A tyrosine on a strand of the DUF503 domain-containing protein from Peptococcus lay within the binding site, with leucines to one side and acidic residues to the other.

Target sequence: MTLFYLELQGTLPMAESLKEKRMPLESLKASLKRHYNVSVLEVGDRDKWQVALIGIAGLAGSDAQADRSMDDIINHADLNWPGDIRVQDRIFLL

The starting binder was a helical protein of 65 residues: MTADELYEYAIEKVREEKGPDSEEYRRAKRFFEAIRETISDEASSENAAENARAALEVYVERLRR

Structure prediction before any mutation:
Amino acid sequence: MTLFYLELQGTLPMAESLKEKRMPLESLKASLKRHYNVSVLEVGDRDKWQVALIGIAGLAGSDAQADRSMDDIINHADLNWPGDIRVQDRIFLL
Amino acid sequence: MTADELYEYAIEKVREEKGPDSEEYRRAKRFFEAIRETISDEASSENAAENARAALEVYVERLRR
């Protein structure tokens, strides 16, 4: 069993309010939880319009499965986030 | 132990072992904040909530070693 943490920065260069950030953020959170059975939370930059710092936490059956899940999560976020996705942290815990 | 009690145990143990300014403590806090939110949110899918509870238990078990 492998504990993993993935932290993504999602940019939103066209956002003009916190409301405009909330919609794509809540949509991504819901889809990640549904598709990958992970925990997802905004962990920083909550007061900023044009950036979200997204923390993703989970348990996988192995290191290889955790890596595959994190790759799939990154690709999903990249395809479904209206701005850019950058990996800030990618780690196995304990 | 309740989920909240496991969370508090885990966070404090990492703080004591690694320090309040460590990257390990920062990651642990963020990890458990996400876990706690998923367990408490009634909108979470059953599978996401099950994974979160299992992750919490595995983390705590490894800290006790």

All structures and outcomes here were computed, so each verdict reflects a predicted interface and not a measured affinity.

Binder helix 2 lay across the target's strands, meeting that tyrosine, Tyr5, along with Glu7, Ser39 and Asp89. Helix 3 covered target Leu3, Leu59, Leu93 and Leu94. Each design changed the best binder so far, called the baseline.

Design 1, with R30N and N47G, was expected to strengthen the complex. Binder Arg30 had formed a salt bridge with target Glu7; the shorter Asn30 hydrogen-bonded to both Glu7 and Tyr5 while retaining the packing on Tyr5 and Val43. In helix 3, Gly47 largely gave up contact with target Asn37. The new hydrogen bonds plausibly helped, although neither change was tested alone. Both entered the baseline.

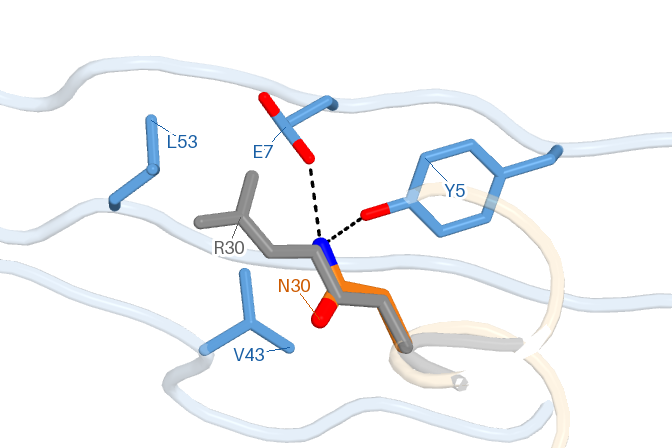
R30N beside target Tyr5, Glu7 and Val43, with the old side chain gray, the new one orange and target residues blue. Only one of the repeated predictions is pictured each time, with dashes for its possible hydrogen bonds; the text goes by what most predictions agree on, which may be fewer bonds.

Design 2 introduced E33M and N51K. The predicted outcome was a loss of affinity. Neutral Met33 could not keep the salt bridge to target Arg46. Binder Lys51 still lay against target Asn37 but lost the asparagine's packing and backbone hydrogen bond with target Leu59. Either loss could have mattered.

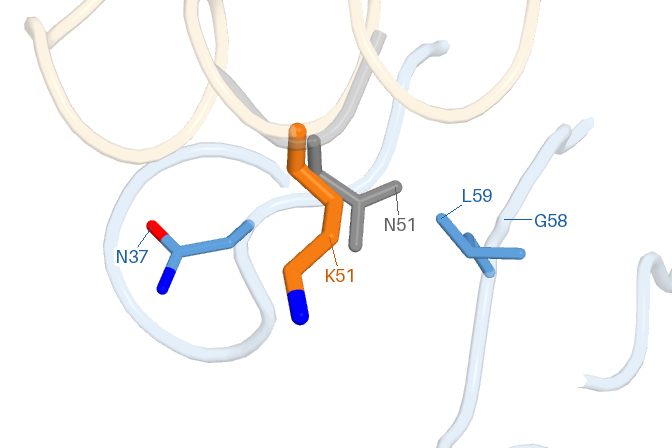
N51K beside target Asn37, Gly58 and Leu59.

When E33W and A34S were introduced in design 3, the modelled complex was weaker. Binder Trp33 surrendered the salt bridge to target Arg46 and only grazed Leu41. Binder Ser34 met target Ser39 as alanine had, so its hydroxyl may have added polarity without compensation.

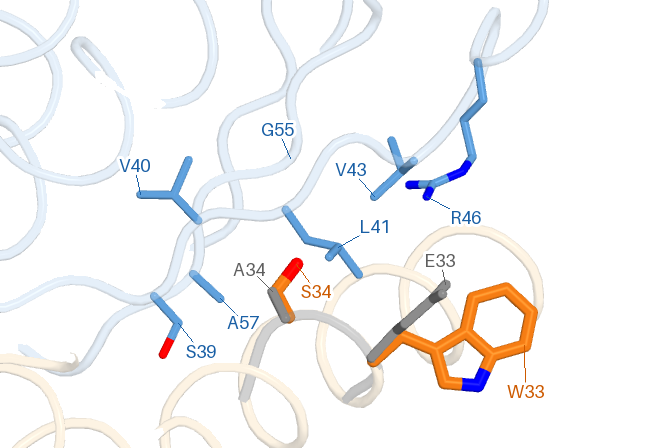
A34S and E33W beside target Ser39, Leu41 and Arg46.

Design 4, with N30E and E37Q, was expected to weaken the complex greatly. The binder could not be placed reliably, leaving the new contacts unknown. Its Glu30 would presumably have faced the like charge of target Glu7, and neutral Gln37 could not have kept the salt bridge to target Lys33.

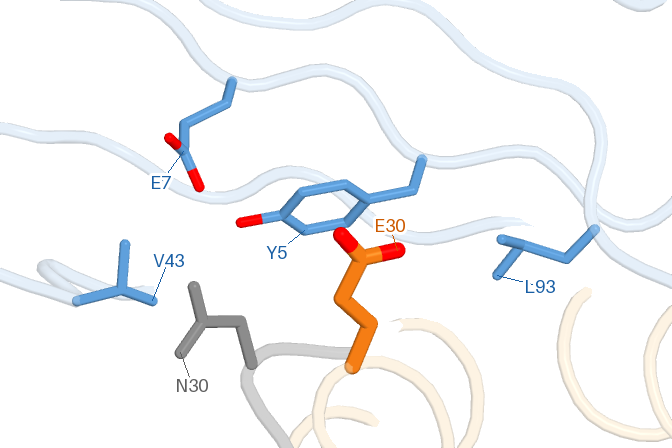
N30E laid onto the earlier pose, beside target Tyr5, Glu7 and Val43.

Design 5 combined E33D, I35L and R65Q. The predicted outcome was a gain of affinity. Binder Leu35 rested on target Ala57 as isoleucine had, and binder Phe31 now also reached target Phe4, perhaps because leucine's different branching eased packing. Binder Asp33 lost the bridge to target Arg46, showing that it was dispensable here, while position 65 had no lasting contact before or after. The contacts did not clearly explain the gain. All three changes entered the baseline.

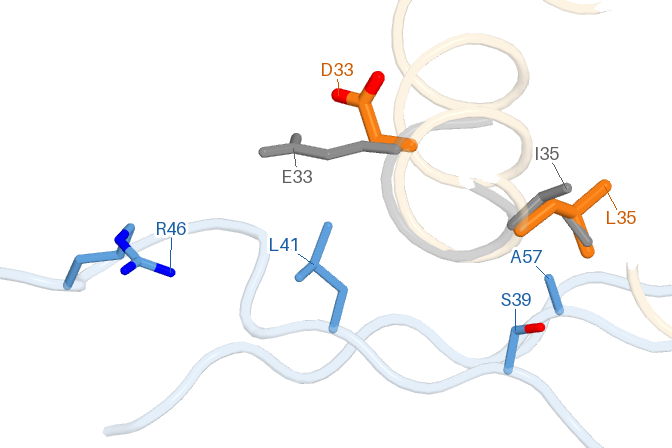
I35L and E33D beside target Leu41, Arg46 and Ala57.

When E12R, R36H and Y59F were introduced in design 6, predicted binding was about the same. Binder positions 12 and 36 had no steady hold on the target in either form. Binder Phe59 covered target Leu3, Leu93 and Leu94 just as tyrosine had, suggesting that the hydroxyl contributed little. The baseline stayed.

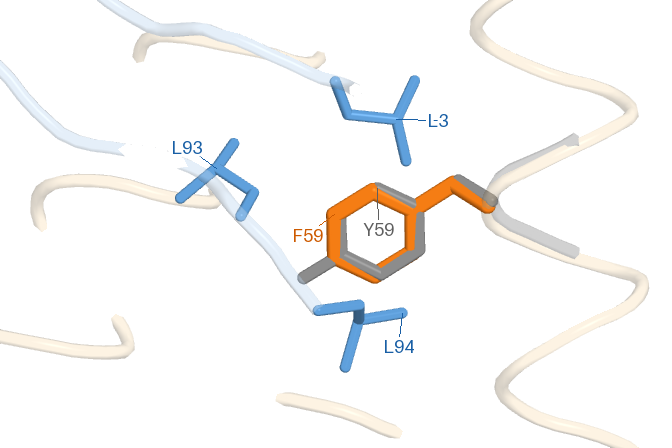
Y59F beside target Leu3, Leu93 and Leu94.

Design 7, with R27Y, F31L and D41L, was expected to weaken the complex sharply. Binder Tyr27 traded a salt bridge to target Asp89 for a hydrogen bond, and the smaller Leu31 no longer reached target Phe4. In the binder's loop, Leu41 lost the bridge to target Lys33. Bridges from binder Arg26 to target Asp89 and binder Glu37 to target Lys33 also vanished, making poorer charge pairing a likely contributor.

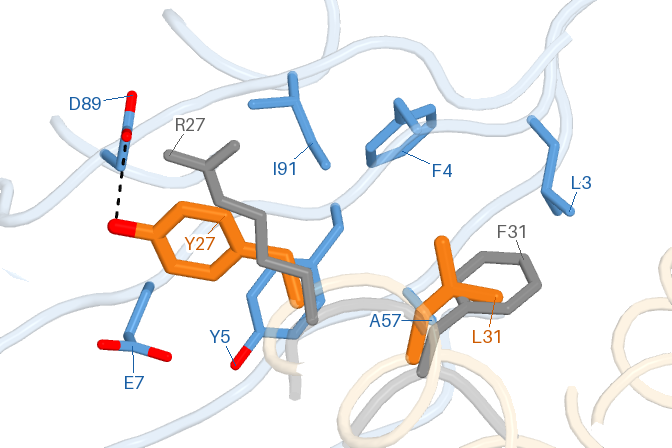
F31L and R27Y beside target Phe4, Tyr5 and Asp89.

Design 8 carried R26A, F31T and S44Q. The predicted outcome was a large loss of affinity. Binder Ala26 gave up arginine's salt bridges to target Glu7 and Asp89, and the small, polar Thr31 fell short of target Phe4 and Ala57. New packing of the loop residue Gln44 against target Lys33 apparently could not compensate.

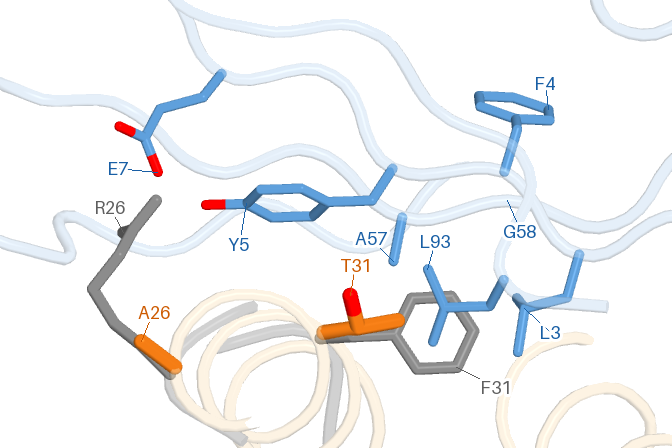
F31T and R26A beside target Phe4, Tyr5, Glu7 and Ala57.

When L35V, A52P and R62Y were introduced in design 9, the modelled complex was much weaker. The shorter Val35 scarcely reached target Ala57. Binder Tyr62 stayed against target Leu94 but lost arginine's hydrogen bond to the target's Met1 backbone. Binder Pro52, like alanine, hardly met the target, but lacking an amide hydrogen it may have disturbed helix 3.

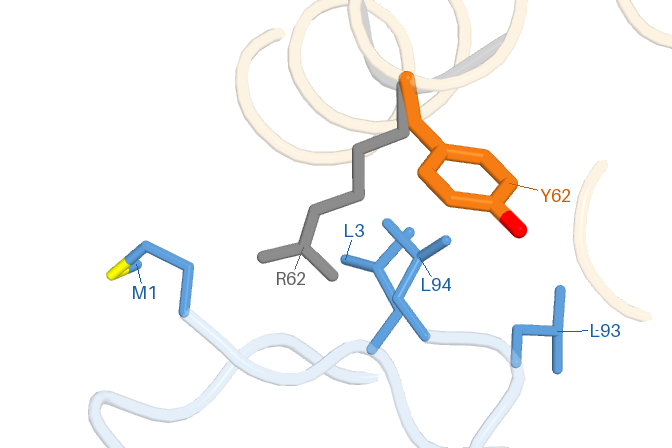
R62Y beside target Met1 and Leu94.

Design 10, with L35M and R62N, was expected to weaken the complex. Binder Met35 reached target Gly58 as well as Ala57, but binder Asn62 missed the target's Met1 backbone, probably for want of length. Binder Val58 also lost its packing against target Leu3 and Leu59.

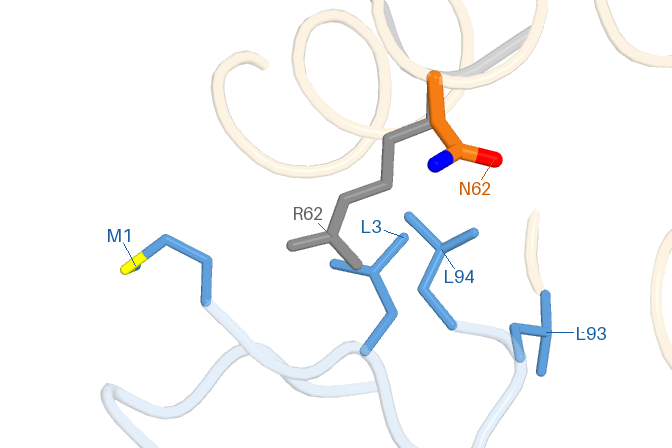
R62N beside target Met1 and Leu94.

Design 11 introduced F31W, A54G and R62Q. The predicted outcome was a loss of affinity. Binder Trp31 kept most of phenylalanine's packing and hydrogen-bonded to the backbone of target Phe4, whereas binder Gln62 lost the bond to target Met1. Position 54 remained marginal to the interface, although glycine there may have loosened helix 3. The tryptophan's own effect was not isolated.

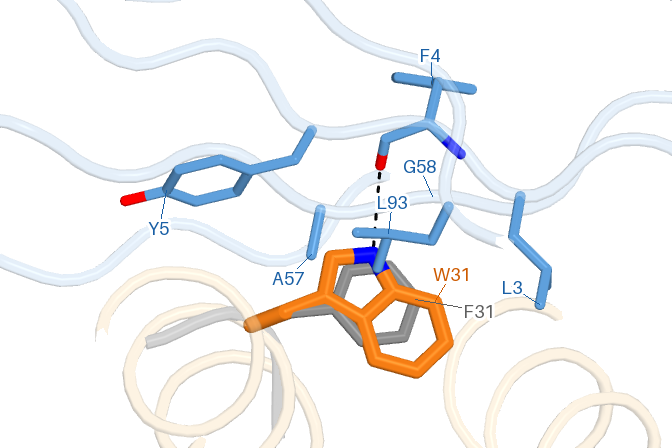
F31W beside target Leu3, Phe4, Tyr5 and Leu93.

When A34L, A48L and V58N were introduced in design 12, the modelled complex was far weaker. Binder Leu34 left target Ser39 for Tyr5 and the strand around Ala57, and binder Leu48 left target Asn37 for Val38 and Gly58. Polar Asn58 lost valine's contacts with target Leu3 and Leu59. The binder shifted and its Arg26 lost its salt bridges, suggesting that the alanine sites had little spare room.

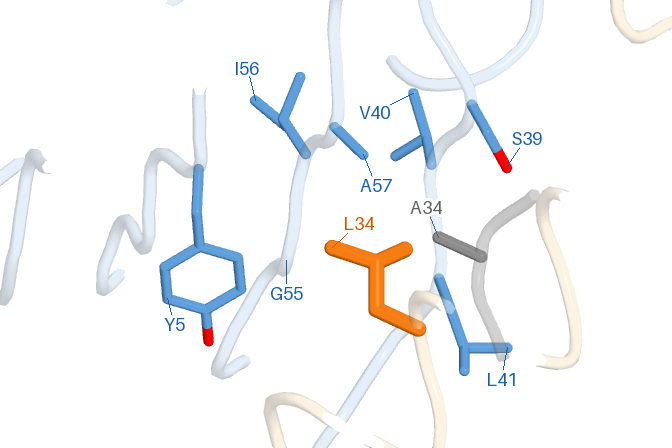
A34L beside target Tyr5, Ser39 and Ala57.

Design 13, with E42P and Y59F, was expected to leave the complex essentially unchanged. Binder loop position 42 made no lasting contact as either residue, and Phe59 again matched tyrosine's packing on the target's leucines. Neither change was kept.

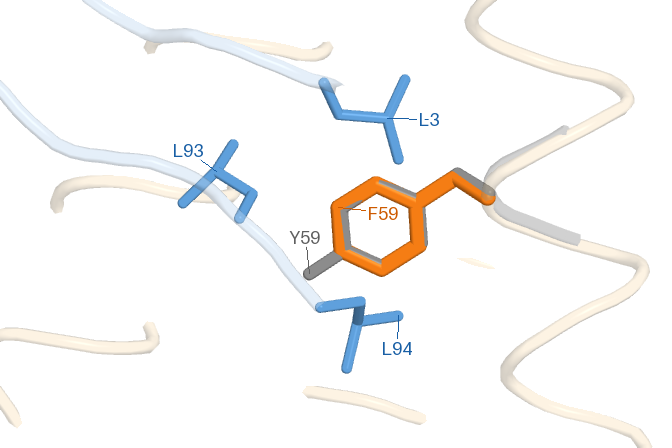
Y59F beside target Leu3, Leu93 and Leu94.

Design 14 combined D33N, T38F and Y59E. The predicted outcome was a large loss of affinity. Binder Thr38 had hydrogen-bonded to target Ser39; the bulky phenylalanine spread over target Asn37 to Ser39, Gly58 and Leu59, with a backbone hydrogen bond to Ser39. The pose shifted, parting binder Asn30 from target Tyr5. Charged Glu59 retained only Leu93 among the target's leucines, while binder position 33 stayed peripheral. Both the added bulk and the charge on a hydrophobic patch were plausible causes.

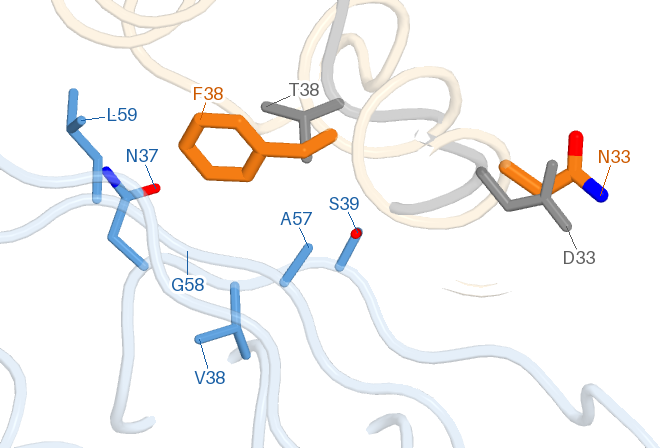
T38F and D33N near target Asn37, Ser39 and Leu59, with the old binder laid onto the new pose.

When N30S, D41L and S45A were introduced in design 15, predicted binding was much weaker. Binder Ser30 preserved asparagine's packing but not its hydrogen bonds to target Tyr5 and Glu7. Target Lys33 gained contact with binder Ala45 but lost its salt bridges to binder positions 37 and 41. Packing seemed a poor substitute for these polar partners.

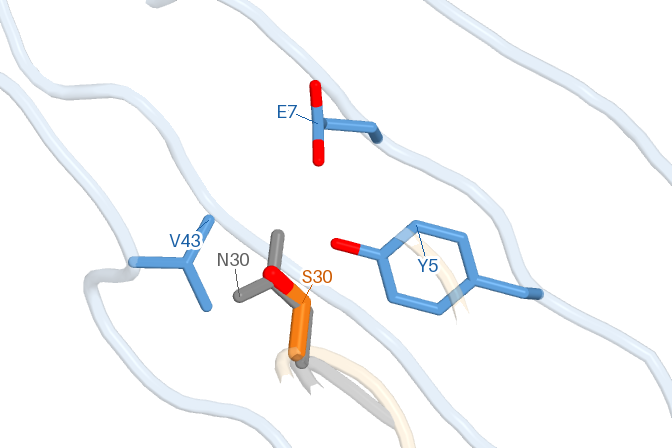
N30S beside target Tyr5, Glu7 and Val43.

Design 16, with A55K and Y59W, was expected to weaken the complex. Where alanine had made only glancing contact, binder Lys55 lay along target Leu3, Gly58 and Leu59 and hydrogen-bonded to Asn37. However, binder Trp59 lost target Leu94, and the salt bridges to target Lys33 disappeared. The larger side chains may have won local contacts at the expense of overall fit.

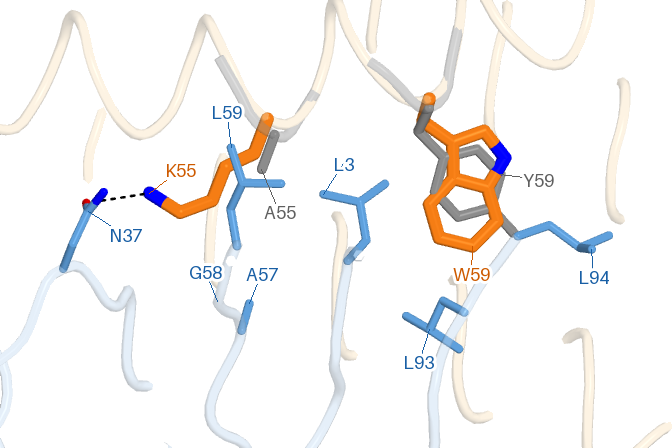
A55K and Y59W beside target Leu3, Asn37, Leu59 and Leu94.

Design 17 carried N30V, D41E and L63I. The predicted outcome was a large loss of affinity. Binder Glu41 kept the bridge to target Lys33, and binder Ile63 still met target Leu94. Suspicion therefore fell on Val30, whose nonpolar side chain could not hydrogen-bond to target Tyr5 or Glu7. Binder Arg26 also lost its bridge to target Asp89.

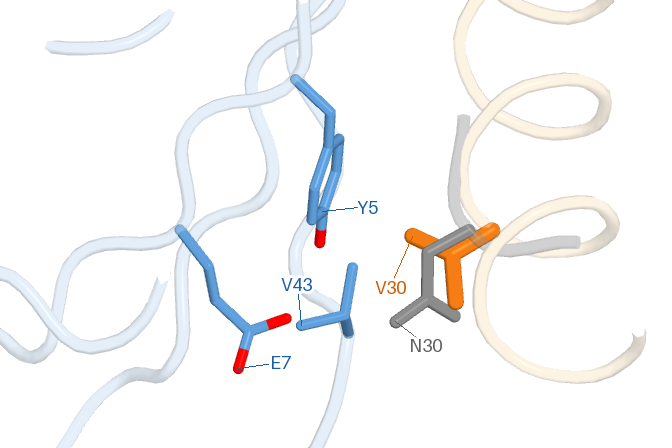
N30V beside target Tyr5, Glu7 and Val43.

When R27W and T38K were introduced in design 18, predicted binding was far weaker. No dependable arrangement emerged, so new contacts could not explain the result. The changes removed the binder's Arg27 charge opposite target Asp89 and put a long cation where compact threonine had bonded to target Ser39.

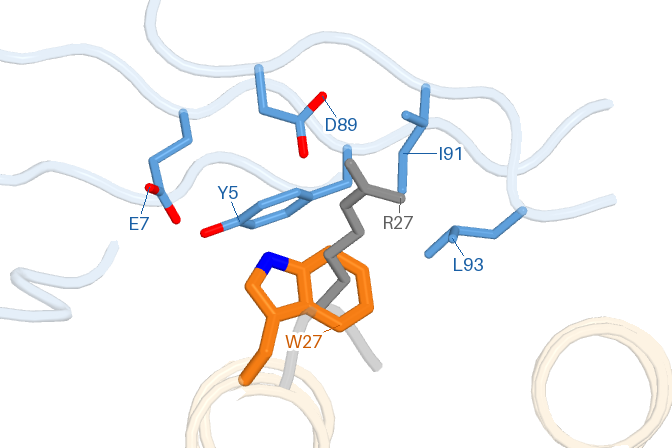
R27W beside target Tyr5, Asp89 and Ile91.

Design 19, with R27Y, A34F and A48Y, was expected to weaken the complex greatly. The binder's placement was again uncertain. Its Tyr27 could not form a salt bridge with target Asp89, and rings replacing the alanines probably crowded target Ser39 and Asn37.

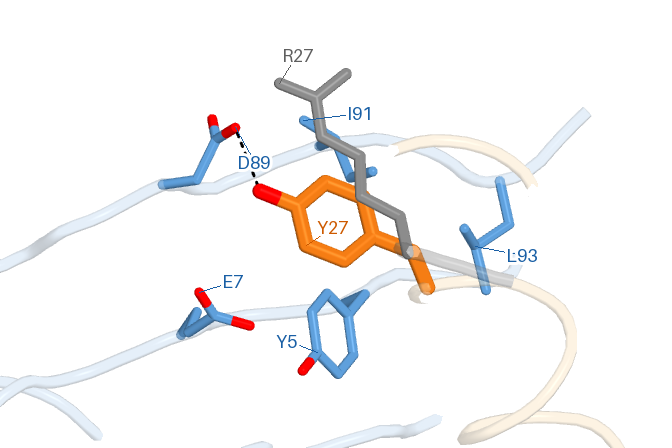
R27Y beside target Tyr5, Asp89 and Ile91.

The best binder overall was design 5, carrying R30N, E33D, I35L, N47G and R65Q. Its interface was modelled with confidence, and it was predicted to bind far better than the starting protein.

Final sequence: MTADELYEYAIEKVREEKGPDSEEYRRAKNFFDALRETISDEASSEGAAENARAALEVYVERLRQ

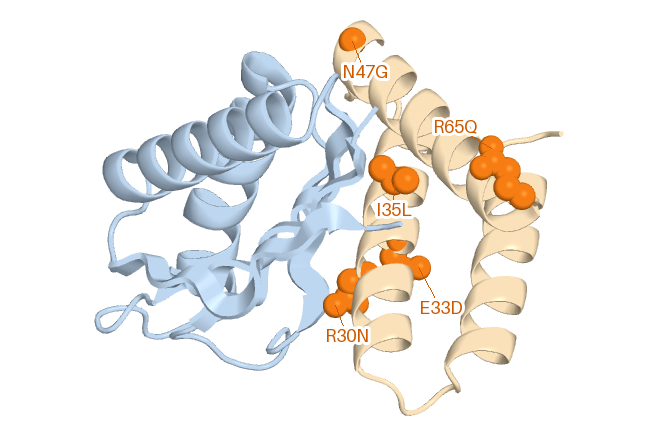
The final complex, with the target pale blue, the binder pale orange and side chains that differ from the start as orange spheres.

The predictions favored a hydrophobic center: binder Phe31 over target Leu3, Phe4, Tyr5, Ala57 and Leu93, with binder Leu35 alongside. On helix 3, Val58, Leu63 and either tyrosine or phenylalanine at position 59 covered the target's leucines. Around this center the predictions favored matched polar partners: binder Asn30 for target Tyr5 and Glu7, binder Arg26 and Arg27 for the acidic patch of Glu7 and Asp89, binder Glu37 and Asp41 for target Lys33, binder Thr38 for target Ser39, and binder Arg62 for the target's Met1 backbone.

Because changes came in groups, individual preferences remained inferences. On that basis, the predictions favored keeping binder positions 34, 38 and 48 small, and avoiding a smaller residue at 31, polar side chains at 58, charge at 59, proline within helix 3, and loss of the polar partners around the center.